Target: Clan AA aspartic protease, from Planctomycetia: MIIGTVRGRQPLIRLTIRGFGGRQQEIEAVVDSGYTGWLTLPPTAIAALSLRWQTFGRGVLADGSVSAFDVYQAKVVWDGHLRRVFVDEFNAVPLVGMALLRGYECRMQVRARGKITIKQLPRR
Starting design, a 72-residue minibinder: MRRLVLETFIPGHEPRREEVEAPDAEARATMAALFRRALERADRLGAAPEEPTFRFEDDERGPFPPPFHFIR

Everything reported here about structure and binding was predicted by computation; nothing was measured.

## Design 1: Pro66Met

Due to Pro66Met, the interaction was predicted to be essentially undisturbed, and the starting design remained the working design. Residue 66 of the binder sits in the loop before its fifth strand. The proline made only marginal contact with the target's Phe56, Gly57 and Arg58, whereas the methionine packed against Phe56. Elsewhere, binder Leu39 lost its packing on target Arg58, while binder Ile71 gained contact with target Phe69. These small gains and losses may simply have offset one another.

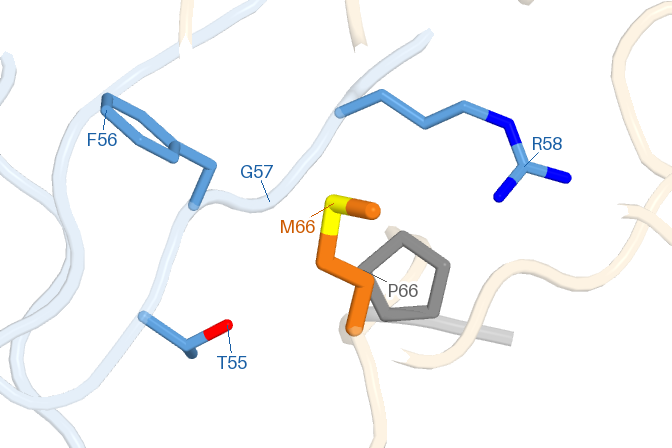
Pro66Met in the binder, with the old side chain in gray, the new one in orange and the target's Thr55, Phe56, Gly57 and Arg58 in blue. In every panel, a dashed line is a polar contact in that particular model; some don't hold up in repeat predictions, and the text doesn't count them.

## Design 2: Pro52Val

Versus the working design, Pro52Val was predicted to bind better, and it was carried forward. Residue 52 lies in the loop leading to the binder's third strand. Its one listed contact, a hydrogen bond from its backbone to target Arg58, was the same before and after. The change appeared at a distance: binder Arg28, on the first helix, gained a salt bridge with target Asp70 and a hydrogen bond to target Tyr72. Those polar contacts may account for the gain, since valine itself added no new contact.

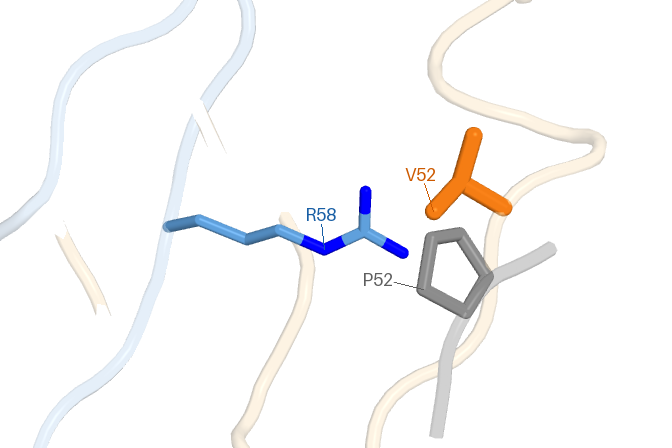
Pro52Val in the binder, shown with the target's Arg58.

## Design 3: Arg28Phe

Benchmarked against the working design, the Arg28Phe variant was predicted to rank far lower for binding, so Arg28 was kept. On the first helix, this arginine packed on target Trp53 and Phe56, and its charged end reached Asp70 and Tyr72. The phenylalanine variant had no reliably predicted placement at the interface, so its new contacts cannot be described. A likely factor is charge: phenylalanine could stack against aromatic neighbors but cannot form a salt bridge with Asp70.

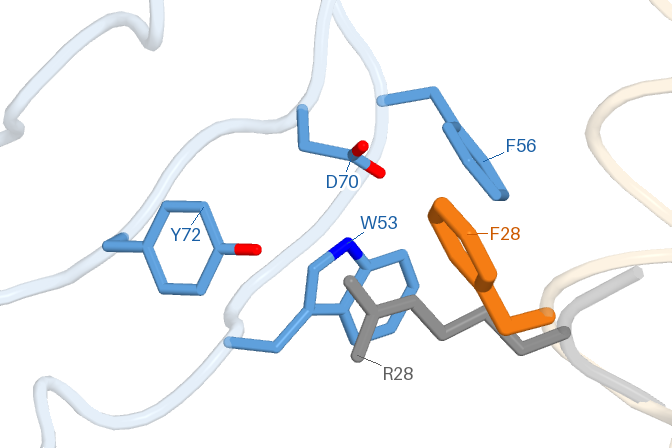
Arg28Phe laid onto the earlier design's pose, with the target's Trp53, Phe56, Asp70 and Tyr72.

## Design 4: Arg28Tyr and Thr53Ser

Carrying Arg28Tyr and Thr53Ser, the binder was predicted to bind the target far less readily, and neither substitution was kept. Arg28 had the same packing and polar contacts as before; Thr53, at the third strand, only grazed target Arg58. The model again gave no dependable placement for the variant. Tyrosine offers a hydroxyl but, like phenylalanine, no positive charge for Asp70, which may have mattered. Because the two substitutions came together, their separate effects remain unknown.

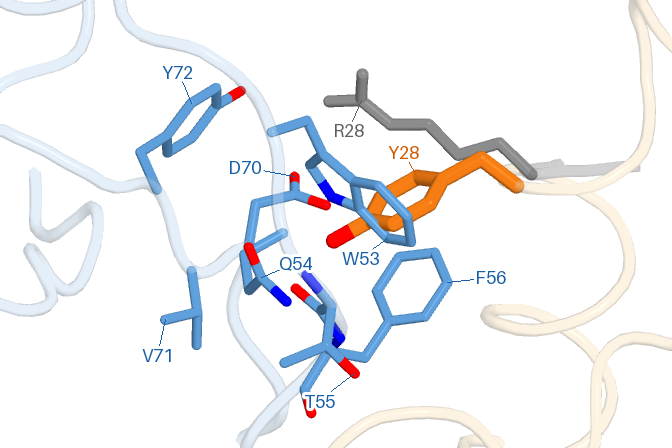
Arg28Tyr laid onto the earlier design's pose, with the target's Trp53, Gln54, Thr55, Phe56, Asp70, Val71 and Tyr72.

## Design 5: Phe35Leu

Predicted binding of the target by this binder after Phe35Leu deteriorated sharply, and the working design kept its phenylalanine. Phe35 sits on the first helix, where its ring packed against target Phe56, Gly57, Arg58 and Ala68. No trustworthy pose was obtained with leucine, so the replacement contacts are unknown. Leucine is also hydrophobic, but it is smaller and lacks an aromatic ring, so it may not have covered the same surface.

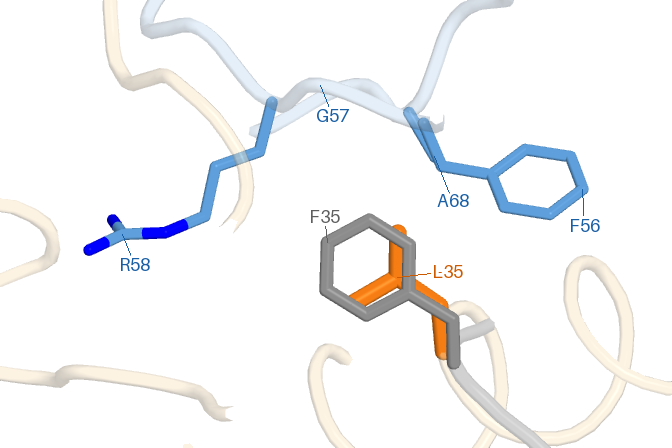
Phe35Leu in the binder, with the target's Phe56, Gly57, Arg58 and Ala68.

## Design 6: Pro67Met and Arg72Leu

Due to Pro67Met and Arg72Leu, the interaction was predicted to be strongly reinforced, and both substitutions entered the working design. At residue 67, on the fifth strand, proline had packed on target Thr55 and paired through its backbone with Arg58. Methionine packed on Thr55, Val71 and Phe86, and its backbone paired with both Phe56 and Arg58. Residue 72, at the chain's end, kept its packing and backbone pairing with target Gly34.

Binder Leu39 also gained packing on Val66, and binder Phe64 on Trp53 and Thr55. Against this, the Arg28 salt bridge with Asp70 was lost, as was the backbone pairing of Ile71 with Ala62. Methionine's long hydrophobic side chain plausibly helped, but the substitutions were not separated, so neither can claim the gain.

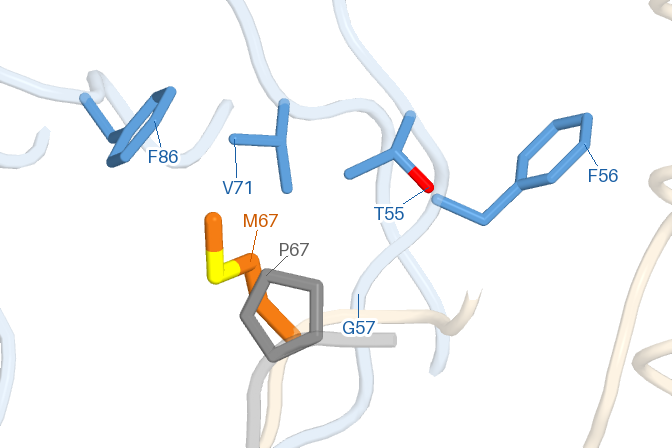
Pro67Met in the binder, with the target's Thr55, Phe56, Gly57, Val71 and Phe86.

## Design 7: Phe54Asp and Phe68Gln

Versus the working design, Phe54Asp with Phe68Gln was predicted to bind worse, and both phenylalanines stayed. Phe54, on the third strand, had packed on target Arg58; Phe68, on the fifth, on Arg58 and Val60. Aspartate formed a salt bridge with Arg58 and glutamine a hydrogen bond to it. The new polar contacts apparently did not repay the lost hydrophobic packing, although the pair leaves each residue's share unresolved.

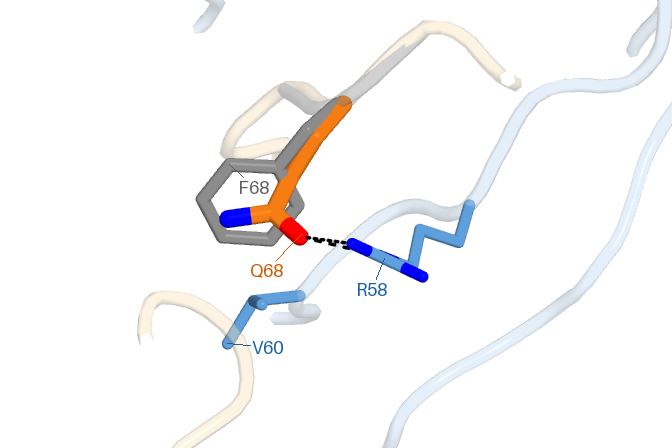
Phe68Gln in the binder, with the target's Arg58 and Val60.

## Design 8: Phe56Trp

Benchmarked against the working design, the Phe56Trp variant was predicted to rank far lower for binding, and it was set aside. Binder Phe56, on the third strand, packed on the target residue that is also Phe56, and the tryptophan did the same. The listed loss was elsewhere: the side chain of binder Arg61 no longer hydrogen-bonded to the backbone of target Gln54. Tryptophan's greater bulk may have fitted poorly, but the contacts only partly explain so large a drop.

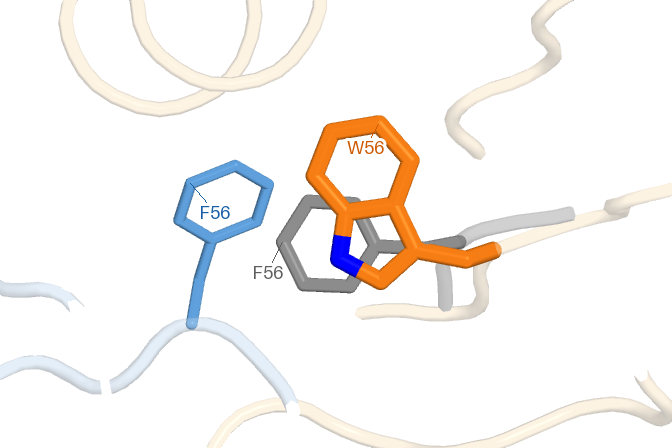
Phe56Trp in the binder, with the target's Phe56.

## Design 9: Ile71Leu

Carrying Ile71Leu, the binder was predicted to bind the target far less readily, so Ile71 remained. This residue on the fifth strand packed on target Tyr35, Gly59, Leu61 and Phe69, and its backbone paired with Val60. The leucine variant yielded no pose firm enough to read contacts from. The two side chains are equally hydrophobic in broad terms but branch at different points, so shape is the likelier issue.

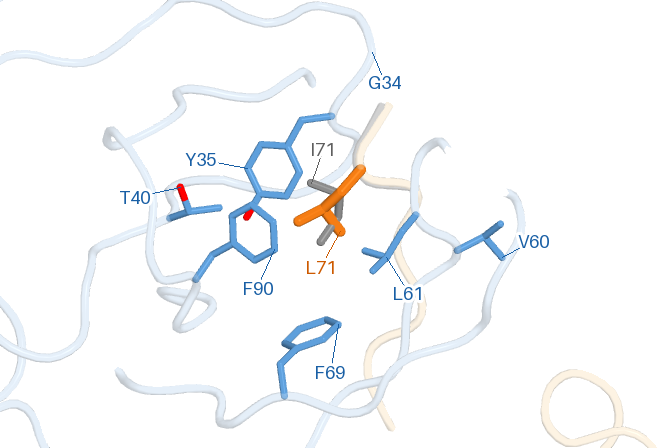
Ile71Leu in the binder, with the target's Gly34, Tyr35, Thr40, Val60, Leu61, Phe69 and Phe90.

## Design 10: Pro49Trp and Val52Asp

Predicted binding of the target by this binder after Pro49Trp and Val52Asp deteriorated greatly, and the working design was unchanged. Both residues lie in the loop before the third strand. Pro49 had packed on target Val60 and Val66 and hydrogen-bonded to Arg58 through its backbone; tryptophan packed only on Arg58. Val52 lost its backbone hydrogen bond to Arg58, and the aspartate made no lasting contact. The loss of hydrophobic packing on the two valines may have contributed, but the two effects cannot be separated.

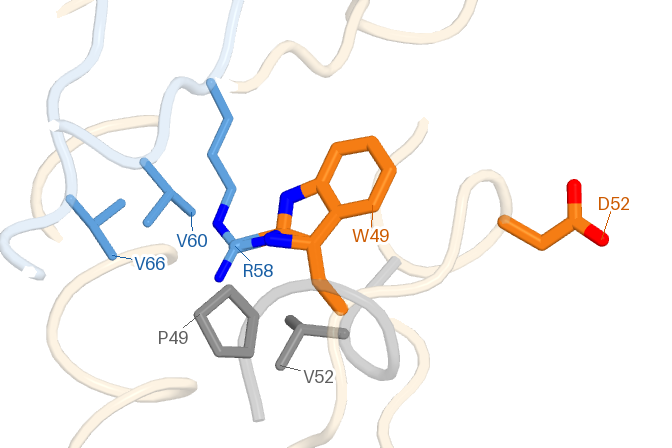
Pro49Trp and Val52Asp in the binder, with the target's Arg58, Val60 and Val66.

## Design 11: Leu39Arg and Met67Phe

Due to Leu39Arg and Met67Phe, the interaction was predicted to be severely undermined, and neither was adopted. Leu39, on the first helix, had packed on target Arg58, Val66 and Ala68; Met67 had packed on Thr55, Val71 and Phe86. The variant's placement was too uncertain to show what replaced these contacts. An arginine at residue 39 would bring positive charge towards target Arg58, a plausible penalty, though Met67Phe may share the blame.

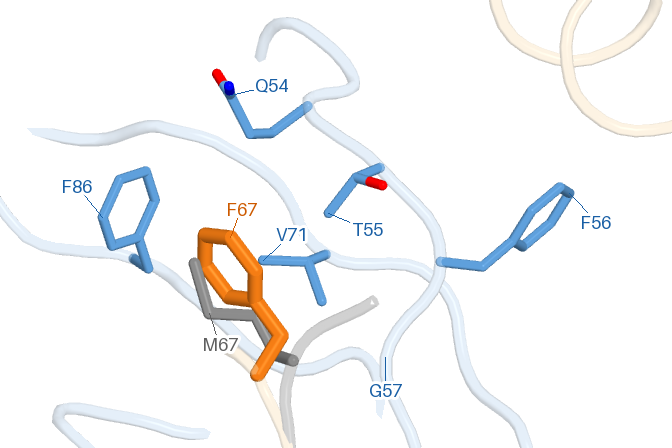
Met67Phe in the binder, with the target's Gln54, Thr55, Phe56, Gly57, Val71 and Phe86.

## Design 12: Arg36Lys

Versus the working design, Arg36Lys was predicted to bind about equally well, and the arginine was retained. Arg36, on the first helix, only brushed target Ala68, and lysine had no lasting contact with the target. With so little contact at stake and the positive charge preserved, a neutral result is unsurprising.

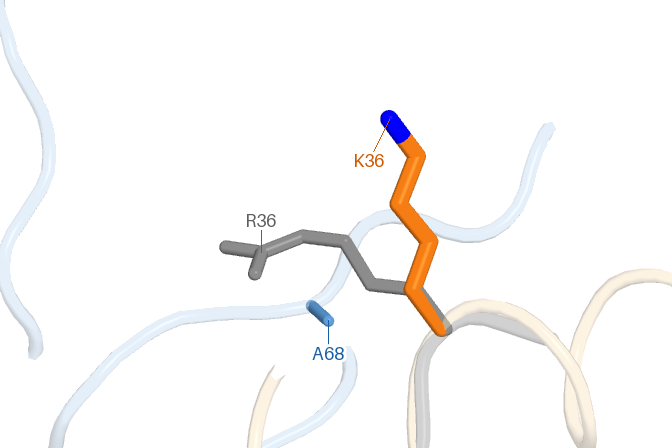
Arg36Lys in the binder, with the target's Ala68.

## Design 13: Pro65Trp

Benchmarked against the working design, the Pro65Trp variant was predicted to rank higher for binding, and it was carried forward. Residue 65 is in the loop before the fifth strand. Its backbone hydrogen bond to target Thr55 persisted, and the tryptophan side chain made no listed contact with the target. Binder Arg36 gained a side-chain hydrogen bond to the backbone of Ala68, while the backbone bond from Pro49 to Arg58 and the packing of Phe64 on Thr55 disappeared. The Arg36 bond may have helped, but this mixed exchange does not clearly explain the gain.

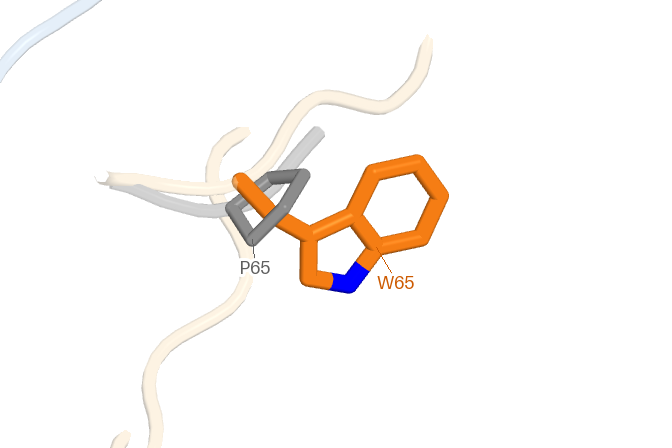
Pro65Trp in the binder, with no target residue close enough to be drawn.

## Design 14: Phe56Ala

Carrying Phe56Ala, the binder was predicted to bind the target less readily, and the phenylalanine was kept. The ring's packing on target Phe56 vanished, and alanine made no lasting contact. Binder Pro66 moved into contact with that target residue, but Leu39 lost its packing on Val66 and Ala68, and Met67 its packing on Val71. Alanine is probably too small to fill the space left by the ring.

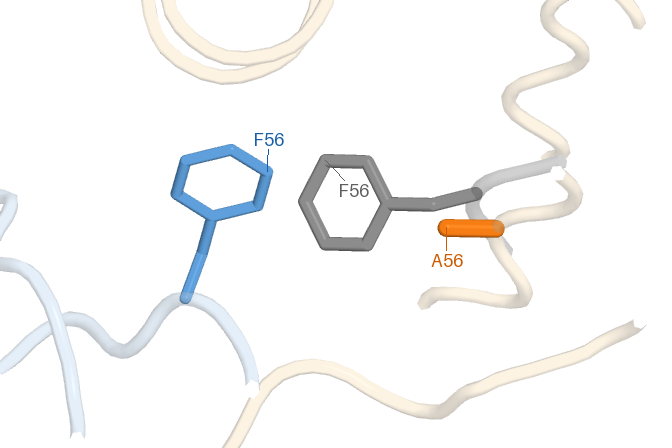
Phe56Ala in the binder, with the target's Phe56.

## Design 15: Phe54Lys and Phe70Arg

Predicted binding of the target by this binder after Phe54Lys and Phe70Arg deteriorated greatly, and both were rejected. Phe54 had packed on target Arg58, but lysine made no lasting contact. On the fifth strand, residue 70 kept its backbone hydrogen bonds with Thr36 but lost its packing on Thr36 and Val60. Binder His69 also lost its side-chain bonds to Thr36 and Gly37. Replacing two hydrophobic rings with positive charges, one near target Arg58, is a likely cause, though not one that can be assigned to either residue.

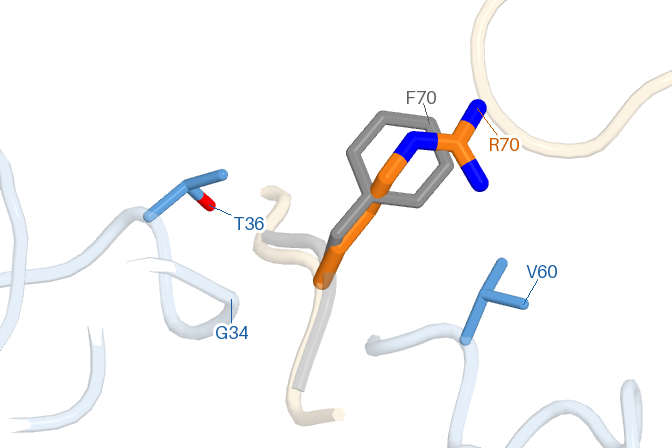
Phe70Arg in the binder, with the target's Gly34, Thr36 and Val60.

## Design 16: Pro66Met

Due to Pro66Met, tried now in the improved working design, the interaction was predicted to be undermined, and Pro66 stayed. As in the first design, methionine packed on target Phe56. This time, however, binder Arg36 lost its hydrogen bond to the backbone of Ala68, and Leu39 its packing on Val66. Those losses may have outweighed the new contacts, which included Phe64 with Thr55 and His69 with Tyr35.

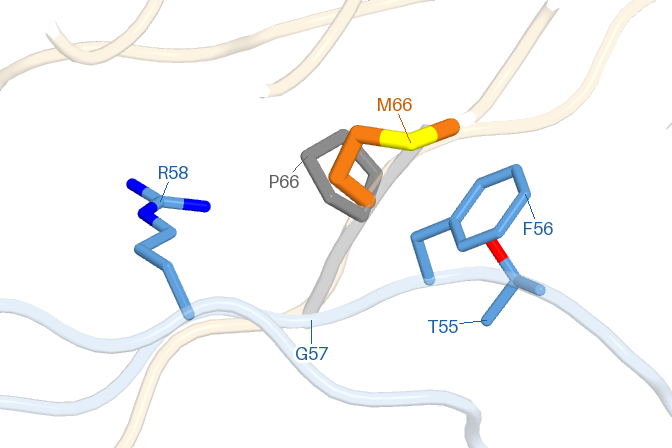
Pro66Met in the later working design, with the target's Thr55, Phe56, Gly57 and Arg58.

## The best design

The best design was the one reached with Pro65Trp, which also carried Pro52Val, Pro67Met and Arg72Leu. It was predicted to bind far better than the starting design.

Best design: MRRLVLETFIPGHEPRREEVEAPDAEARATMAALFRRALERADRLGAAPEEVTFRFEDDERGPFWPMFHFIL

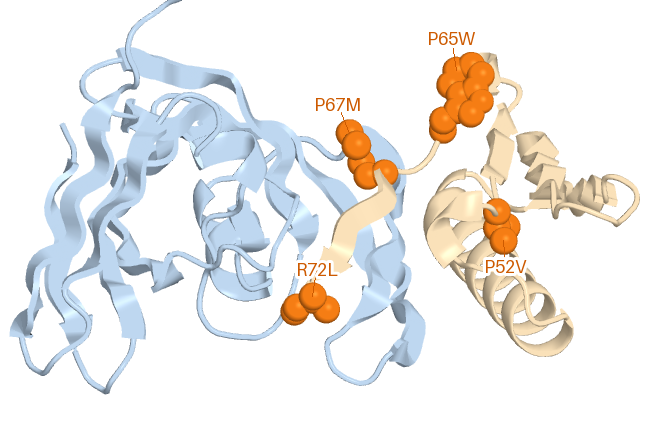
The whole complex, with the target in pale blue, the binder in pale orange and the side chains that differ from the start as orange spheres.

## What this target wants from a binder

The predictions favor a hydrophobic helix face set against the target's Phe56, Arg58 and Ala68. Residue 35 needs an aromatic ring, since leucine was much worse. Residue 39 suits leucine; arginine failed there, but only alongside Met67Phe. Residue 28 favors arginine over phenylalanine, and probably over tyrosine, though tyrosine was tested with a second substitution.

On the third strand, residue 56 wants phenylalanine itself: tryptophan and alanine both lost ground. Residue 54 also appears to prefer an aromatic ring to a charge of either sign, although both tests were paired. On the fifth strand, residue 71 wants isoleucine rather than leucine, while residues 68 and 70 appear to need hydrophobic rings, again on paired evidence. Methionine at residue 67 came with a large gain, shared with Arg72Leu.

In the loops, valine at residue 52 and tryptophan at residue 65 are favored, and proline at residue 66 is the safer choice. The main things to avoid are polar or charged replacements for hydrophobic side chains at the interface, even when they can bond to Arg58, and changes of size or shape where a side chain already packs well.